# Side-chain replacements in a minibinder against a GxxExxY protein

The target was a GxxExxY protein.

Target sequence: MNTKYESTKVKKDLVFAKESYEIMGIVFKVFKELGFGHKESFFQKALAKSFKDNDFEFREQLRFKVRYKGEDLGIYVLDFLIFNKIILEIKQRNFISSKDIDQLYKYLKAMKLKLGIIITFTSEGVRYKRVVNLD

Starting minibinder: MKPPRKENFTGGESPFPTDEQMKTPEAVAAYFLEVYEALVANIRARAAAGETDGRLSPRDRSMLRWLRDMIEEALEAAQ

Computed backbone of the complex, before any changes:
Amino acid sequence: MNTKYESTKVKKDLVFAKESYEIMGIVFKVFKELGFGHKESFFQKALAKSFKDNDFEFREQLRFKVRYKGEDLGIYVLDFLIFNKIILEIKQRNFISSKDIDQLYKYLKAMKLKLGIIITFTSEGVRYKRVVNLD
Amino acid sequence: MKPPRKENFTGGESPFPTDEQMKTPEAVAAYFLEVYEALVANIRARAAAGETDGRLSPRDRSMLRWLRDMIEEALEAAQ
């Protein structure tokens, strides 16, 4: 069982493997059908349509006020919140930076969510990163 | 539910896994290994039919890598 937190020792849990499979199946389908090099909005619209066609529960372009140690950092627009528990972020670059990972981790903590996935569509395929918050 | 065809999970050809198939790290690893093997079989069949140039497509390579990483993550969680 990979849903427990341990307050004294952090260990890797296999978080939401079923949902990850379902989401990534849609991602690979969109990649096959659209390819790469399109505007981010094209990828977002294609993913939203595929999520809807598969009866996924999701919200897109979700606005969230981000705070850090009592200071407002601003309002962030999340690409997707899926199953009310997984953030999916799409980048148009051909790589995923450490700043992207740090930012997603902050969102996960602020929203008390366990999993975010960052993806990018490239000529060499789909690149991804799972960001896990066991807090 | 999707049709029962055993292909890669893009294009709606692989069914979504059940909760039972995903309830333990060992079961997750076994499921992703089955999908990995089915994808390899599909790739080989397309090559034998002359439908490819003998190179893995970017999509197939990405899917194999993702499945590999999920299997590794599941096996790590099992320990």

All structures and outcomes described here were computed rather than measured, so real binding may differ.

Step 1. Against the target, Ala77Lys made for a far worse predicted binder than the starting design, which remained the current lead. In the binder's third helix, Ala77 had only grazed target Lys12 and Leu14. The longer lysine packed against both and against target Asp13. Elsewhere, binder Pro17 gained contact with target Lys18, while binder Phe9 lost target Met24 and Phe28. Extra bulk at this edge may have shifted the binder at the expense of hydrophobic packing.

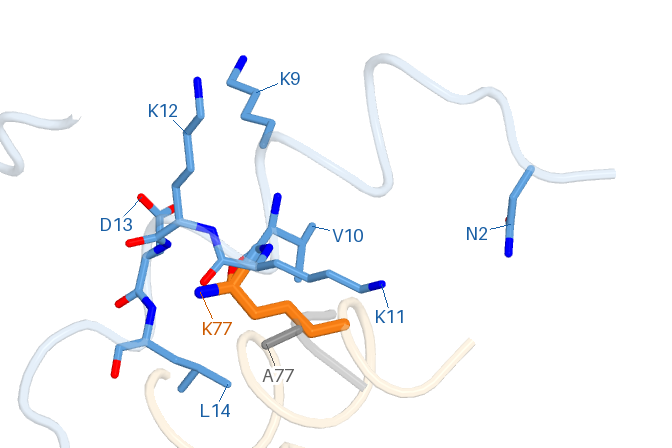
Ala77Lys near target Lys12, Asp13 and Leu14, with the old side chain in gray, the new one in orange and target residues in blue. The close-ups each come from a single predicted structure, whose polar contacts are dashed; the discussion ignores those that don't recur across predictions.

Step 2. When Glu76Asp was introduced, the computed verdict for binding was essentially no change, and the current lead was kept. Glu76, in the third helix, had brushed target Lys12, whereas the shorter aspartate made no lasting contact. Binder Met70 picked up target Ala17. A marginal position that kept its charge probably had little to gain or lose.

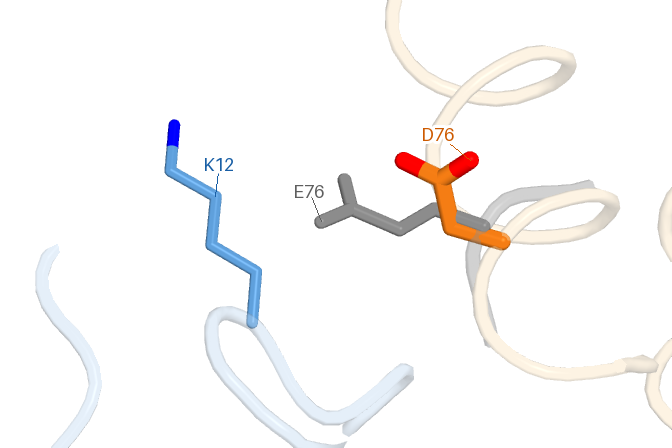
Glu76Asp beside target Lys12.

Step 3. I'd call Asp19Asn a heavy loser for predicted binding, and it was dropped. Asp19, in the first helix, had formed a salt bridge with target Lys18. The variant could not be placed reliably on the target, so its contacts were unknown. Asparagine has nearly the shape of aspartate but no charge, which suggests that the negative charge mattered here.

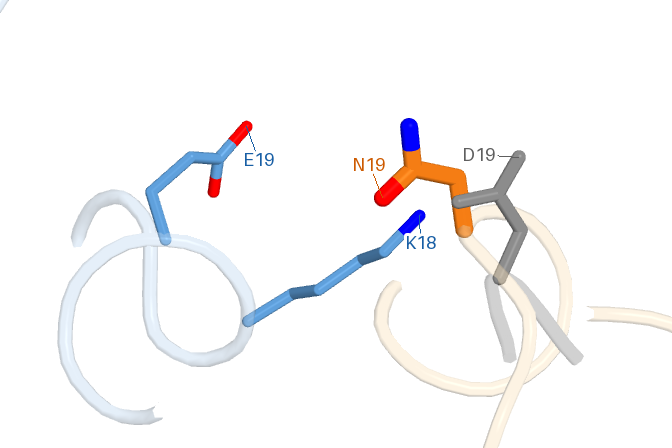
Asp19Asn laid onto the earlier design's pose, with target Lys18 and Glu19.

Step 4. Met70Gln versus the current lead gave a large predicted binding advantage to the lead. Met70, in the third helix, had rested against target Arg130, and with glutamine no dependable arrangement of the complex emerged. The two side chains are similar in length, but an amide needs hydrogen-bond partners and may have been poorly suited to a spot that accepted nonpolar methionine.

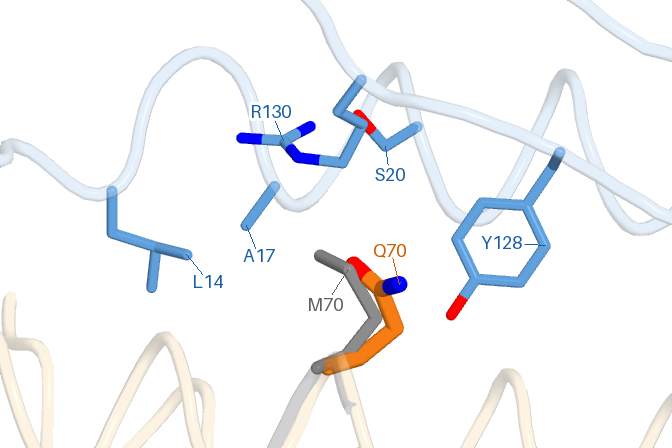
Met70Gln overlaid on the earlier pose, among target Leu14, Ala17, Ser20, Tyr128 and Arg130.

Step 5. When Phe9Tyr was applied, the hold on the target was expected to weaken, so phenylalanine stayed. In this binder loop, either ring lay against target Tyr21, Met24, Gly25 and Phe28, so the contacts did not explain the loss. One possibility is that the added hydroxyl was costly to bury against a largely hydrophobic helix face.

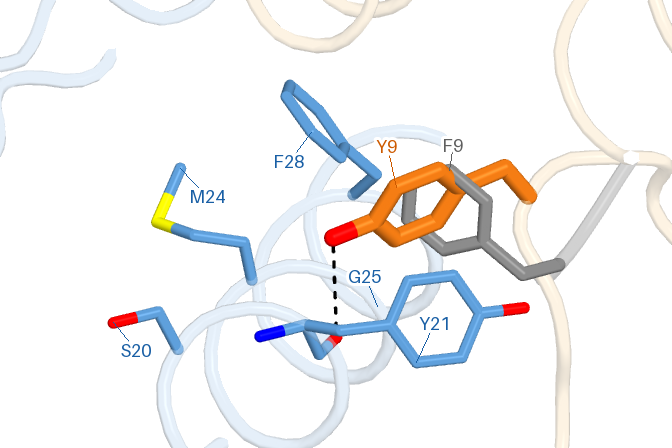
Phe9Tyr with target Ser20, Tyr21, Met24, Gly25 and Phe28.

Step 6. Together, Phe16Leu, Met22Leu and Trp66Phe made for a worse modelled binder, and none was kept. Binder loop residue 16 traded target Glu22 and Phe56 for Tyr21, while residue 22 in the first helix stayed on target Lys18. In the third helix, Phe66 retained tryptophan's target partners: Ser20, Tyr21, Met24, Phe28 and Tyr128. Binder Phe32 and Met70 gained target Ala17, and binder Ser62 lost target Gly125. Smaller side chains may have filled the interface less fully, but no single replacement could be blamed.

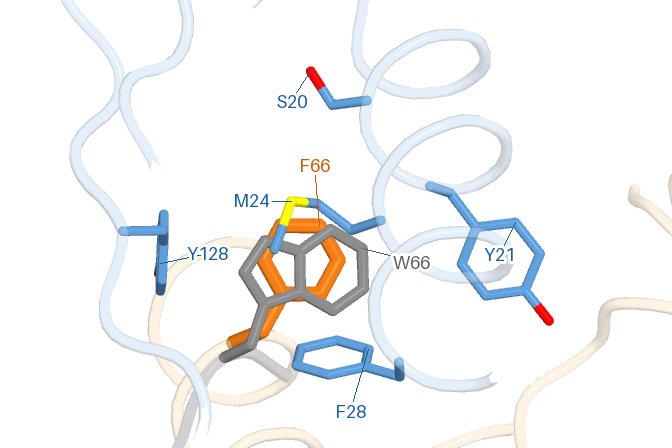
Trp66Phe among target Ser20, Tyr21, Met24, Phe28 and Tyr128.

Step 7. With Lys23Phe introduced, the predicted verdict for binding was severe impairment, and the current lead stood. Lys23, in the first helix, had no persistent target partner, yet the variant's position on the target became uncertain. No lost contact accounted for this. Exchanging a charged, presumably exposed residue for a hydrophobic ring might have disturbed the binder itself.

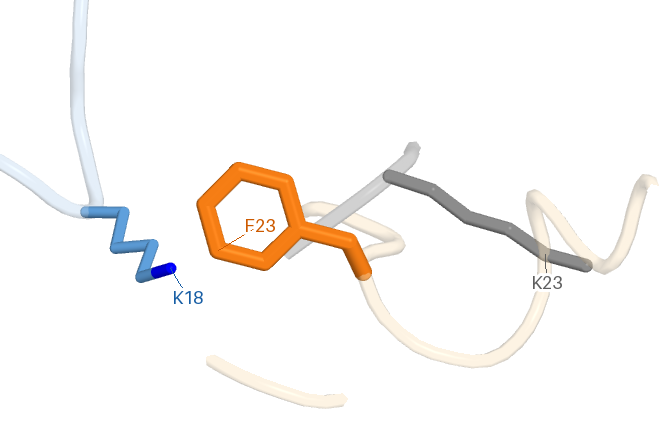
Lys23Phe superimposed on the earlier pose, with target Lys18.

Step 8. I'd call Val35Tyr a loser by a wide margin for computed binding, so valine was retained. Both side chains reached from the second helix to target Tyr21. Binder Phe16, Pro58 and Met70 gained target Tyr21, Ser123 and Ala17, respectively, but packing was lost between binder Phe9 and target Met24 and between binder Asp69 and target Tyr128. The large ring may have crowded a space sized for valine, and the added contacts evidently did not compensate.

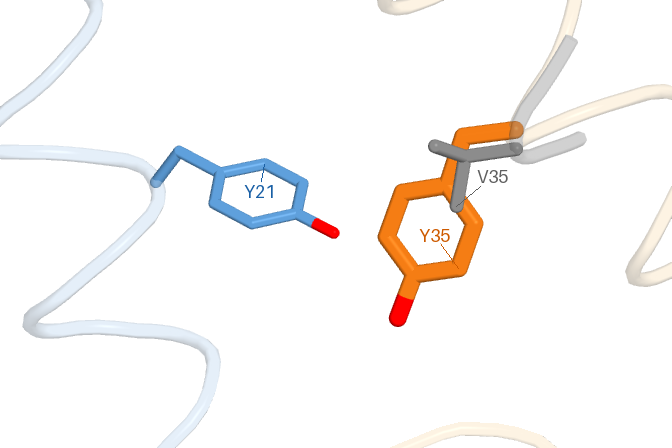
Val35Tyr next to target Tyr21.

Step 9. Lys2Arg, Met63Trp and Glu73Tyr versus the current lead gave the predicted binding advantage to the variant, and all three were carried forward. In the third helix, Met63 had touched only target Phe28, whereas tryptophan spread across Tyr21, Met24, Gly25 and Phe28. Farther along that helix, Glu73 had packed against target Leu14 and formed a salt bridge with Arg130; tyrosine instead lay against target Lys12 and Arg130. In the binder's N-terminal loop, Lys2 had skimmed target Asn54, and arginine had no settled partner.

Elsewhere, binder Arg59 gained target Phe28, binder Ser62 lost target Gly125, and binder Phe9 lost target Met24 and Phe28. The broad indole of Trp63 seemed to take over part of Phe9's hydrophobic patch. That is a plausible source of the gain, although none of these replacements was added alone.

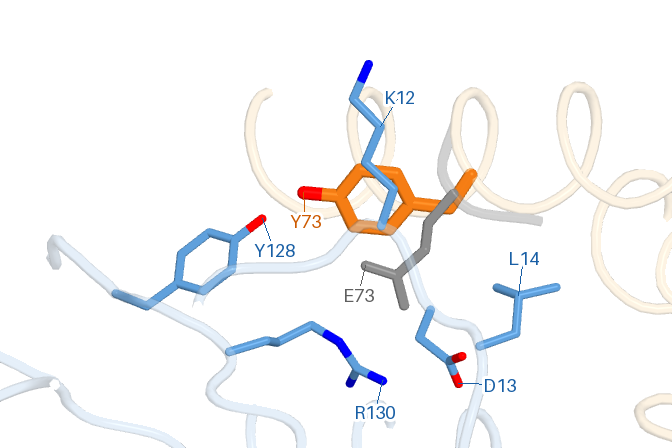
Glu73Tyr with target Lys12, Asp13, Leu14, Tyr128 and Arg130.

Step 10. When Phe32Tyr, Val35Glu and Asp69His were applied, binding was predicted to weaken sharply, and the set was discarded. Phe32 and Val35, in the second helix, had both packed against target Tyr21. Asp69, in the third, had touched and hydrogen-bonded to target Tyr128. The variant gave no trustworthy pose to compare. Placing polar or charged groups beside the target's Tyr21 ring could have hurt, as could disturbing the hydrogen bond, but their effects could not be separated.

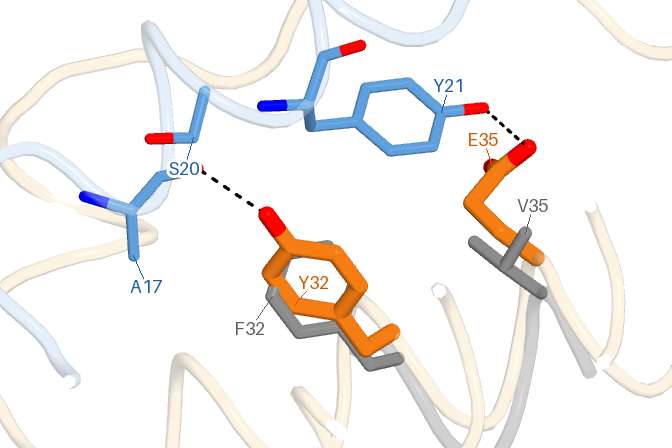
Phe32Tyr and Val35Glu with target Ala17, Ser20 and Tyr21.

Step 11. Against the target, Arg59Thr made for a better predicted binder, which became the current lead. Arg59, in the third helix, had packed against target Phe28, Phe31 and Lys32, bringing its positive charge close to that of the lysine. Small, neutral threonine kept only the contact with target Lys32. Relief of charge repulsion probably outweighed the packing that was given up.

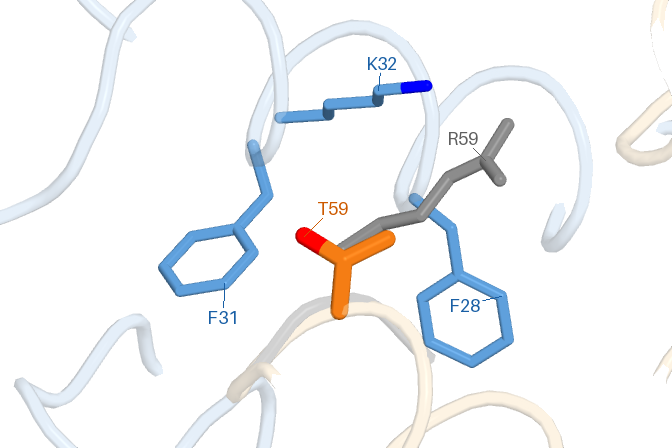
Arg59Thr near target Phe28, Phe31 and Lys32.

Step 12. Once Phe16Tyr was introduced, the modelled verdict for binding was improvement, and the replacement joined the current lead. This loop residue lay against target Glu22 both before and after, leaving the gain unexplained by any new contact. A ring bearing a hydroxyl may suit the polar surroundings of a glutamate. The same replacement had fared worse at binder position 9, where the neighbours were more hydrophobic.

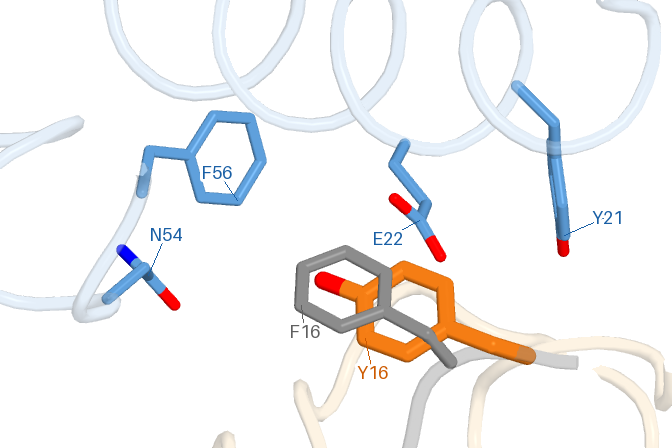
Phe16Tyr with target Tyr21, Glu22, Asn54 and Phe56.

Step 13. I'd call Arg61Leu a major loser for expected binding, and it was not adopted. Arg61, in the third helix, had made only glancing contact with target Glu124, yet the leucine variant had no convincing placement. So slight a contact hardly explained the result. Longer-range attraction to the glutamate, or a polar surface on the binder helix, may have mattered.

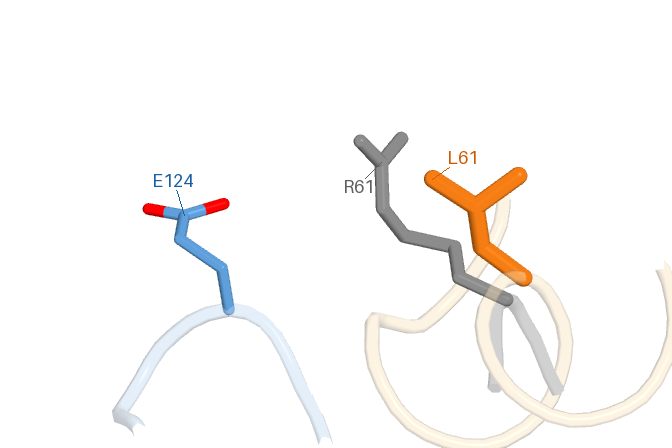
Arg61Leu laid onto the earlier pose, beside target Glu124.

Step 14. Met1Trp, Tyr16Arg and Asp19Pro versus the current lead left the lead far ahead in predicted binding. Binder residue 1 had no stable target contact in either form. In the loop, Arg16 replaced tyrosine's packing against target Glu22 with a salt bridge, while Pro19 in the first helix lost the salt bridge to target Lys18. The binder also sat differently on the target. Losing the charge of Asp19 would fit step 3, although the other replacements or proline's rigid backbone could have contributed.

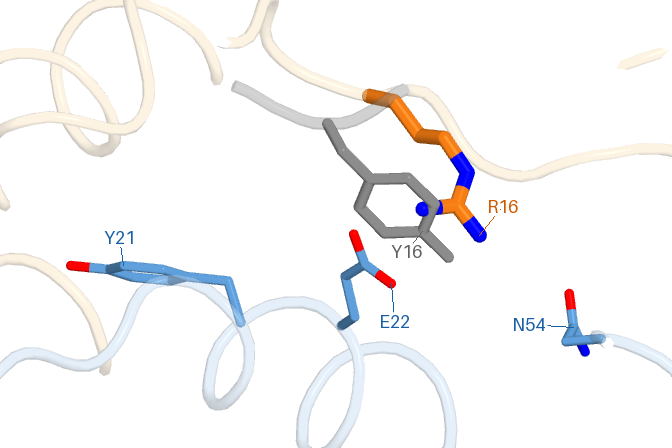
Tyr16Arg with target Tyr21, Glu22 and Asn54.

Step 15. When Arg2Lys was applied, the grip on the target was expected to weaken greatly, so arginine stayed. Although it had lacked a partner in step 9, this loop arginine now formed a salt bridge with target Glu22 and packed against target Phe83. With lysine restored, the binder took a different pose and the side chain only grazed target Asn54. Both residues are positive, so arginine's flat guanidinium group, able to donate several hydrogen bonds and lie against a ring, may have made the difference.

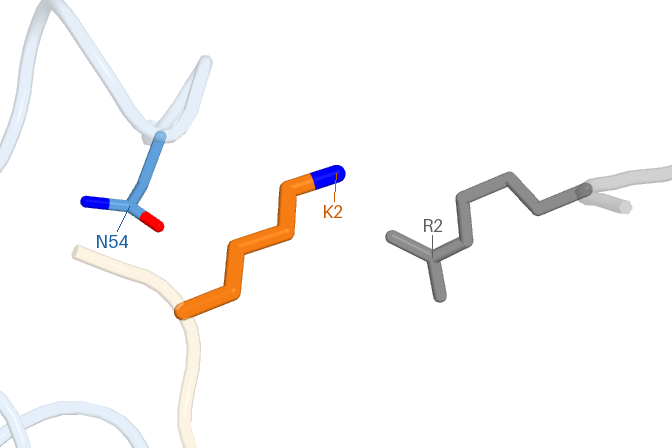
Arg2Lys near target Asn54, with the old binder laid onto the new pose.

Step 16. Against the target, Trp66Val made for a much poorer computed binder and was rejected. From the third helix, Trp66 had spanned Ser20, Tyr21, Met24 and Phe28 on a target helix and Tyr128 on a target strand. With valine, the binding arrangement could not be determined with confidence. Valine probably could not bridge that space, and its branched side chain is also less favourable in a helix. Phenylalanine had at least preserved those contacts in step 6, though in a variant that also fell behind.

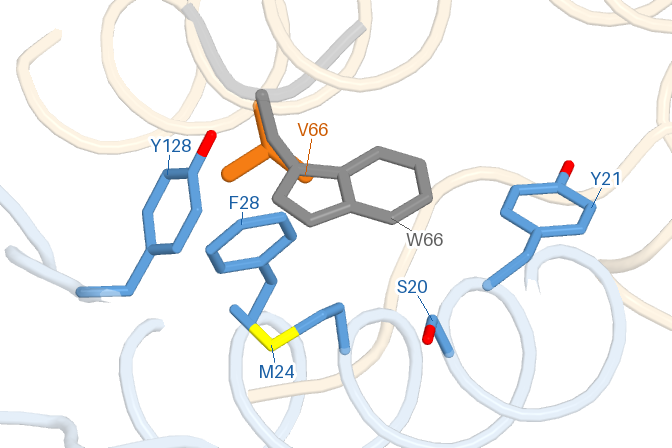
Trp66Val overlaid on the earlier pose, among target Ser20, Tyr21, Met24, Phe28 and Tyr128.

The best design overall was the lead from step 12, carrying Lys2Arg, Phe16Tyr, Arg59Thr, Met63Trp and Glu73Tyr. It was predicted to bind far better than the starting design, and its interface was modelled with confidence.

Final minibinder: MRPPRKENFTGGESPYPTDEQMKTPEAVAAYFLEVYEALVANIRARAAAGETDGRLSPTDRSWLRWLRDMIEYALEAAQ

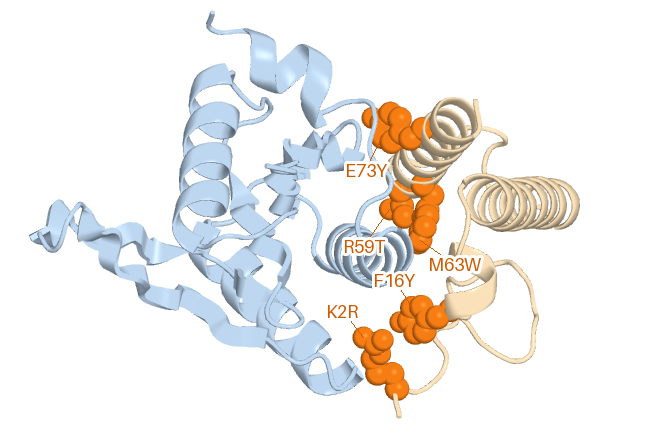
The whole final complex, with the target in pale blue, the binder in pale orange and side chains that differ from the start as orange spheres.

For this target, the predictions favored large aromatic side chains over the helix face bearing Tyr21, Met24, Gly25 and Phe28. Binder Trp66 was central there, joined by Trp63, whose benefit was seen only in combination. Binder Pro17, Tyr31, Phe32 and the compact Val35 completed the packing around target Tyr21, and nonpolar Met70 was preferred to glutamine. Along the target's strands, binder Ser62 hydrogen-bonded to the backbone of Val126, and binder Asp69 to Tyr128. Binder Tyr73 was not among the final contacts, so its own value remained uncertain.

Around that core, the predictions favored compatible charge and polarity: aspartate at binder position 19 for target Lys18, arginine at 2 and tyrosine at 16 for target Glu22, and small, neutral threonine at 59 in place of a positive charge beside target Lys32. They argued against shrinking binder residue 66, placing a large ring at 35 or lysine at 77, adding a hydroxyl at 9, and making Lys23 or Arg61 hydrophobic, even though those last residues had little or no contact with the target.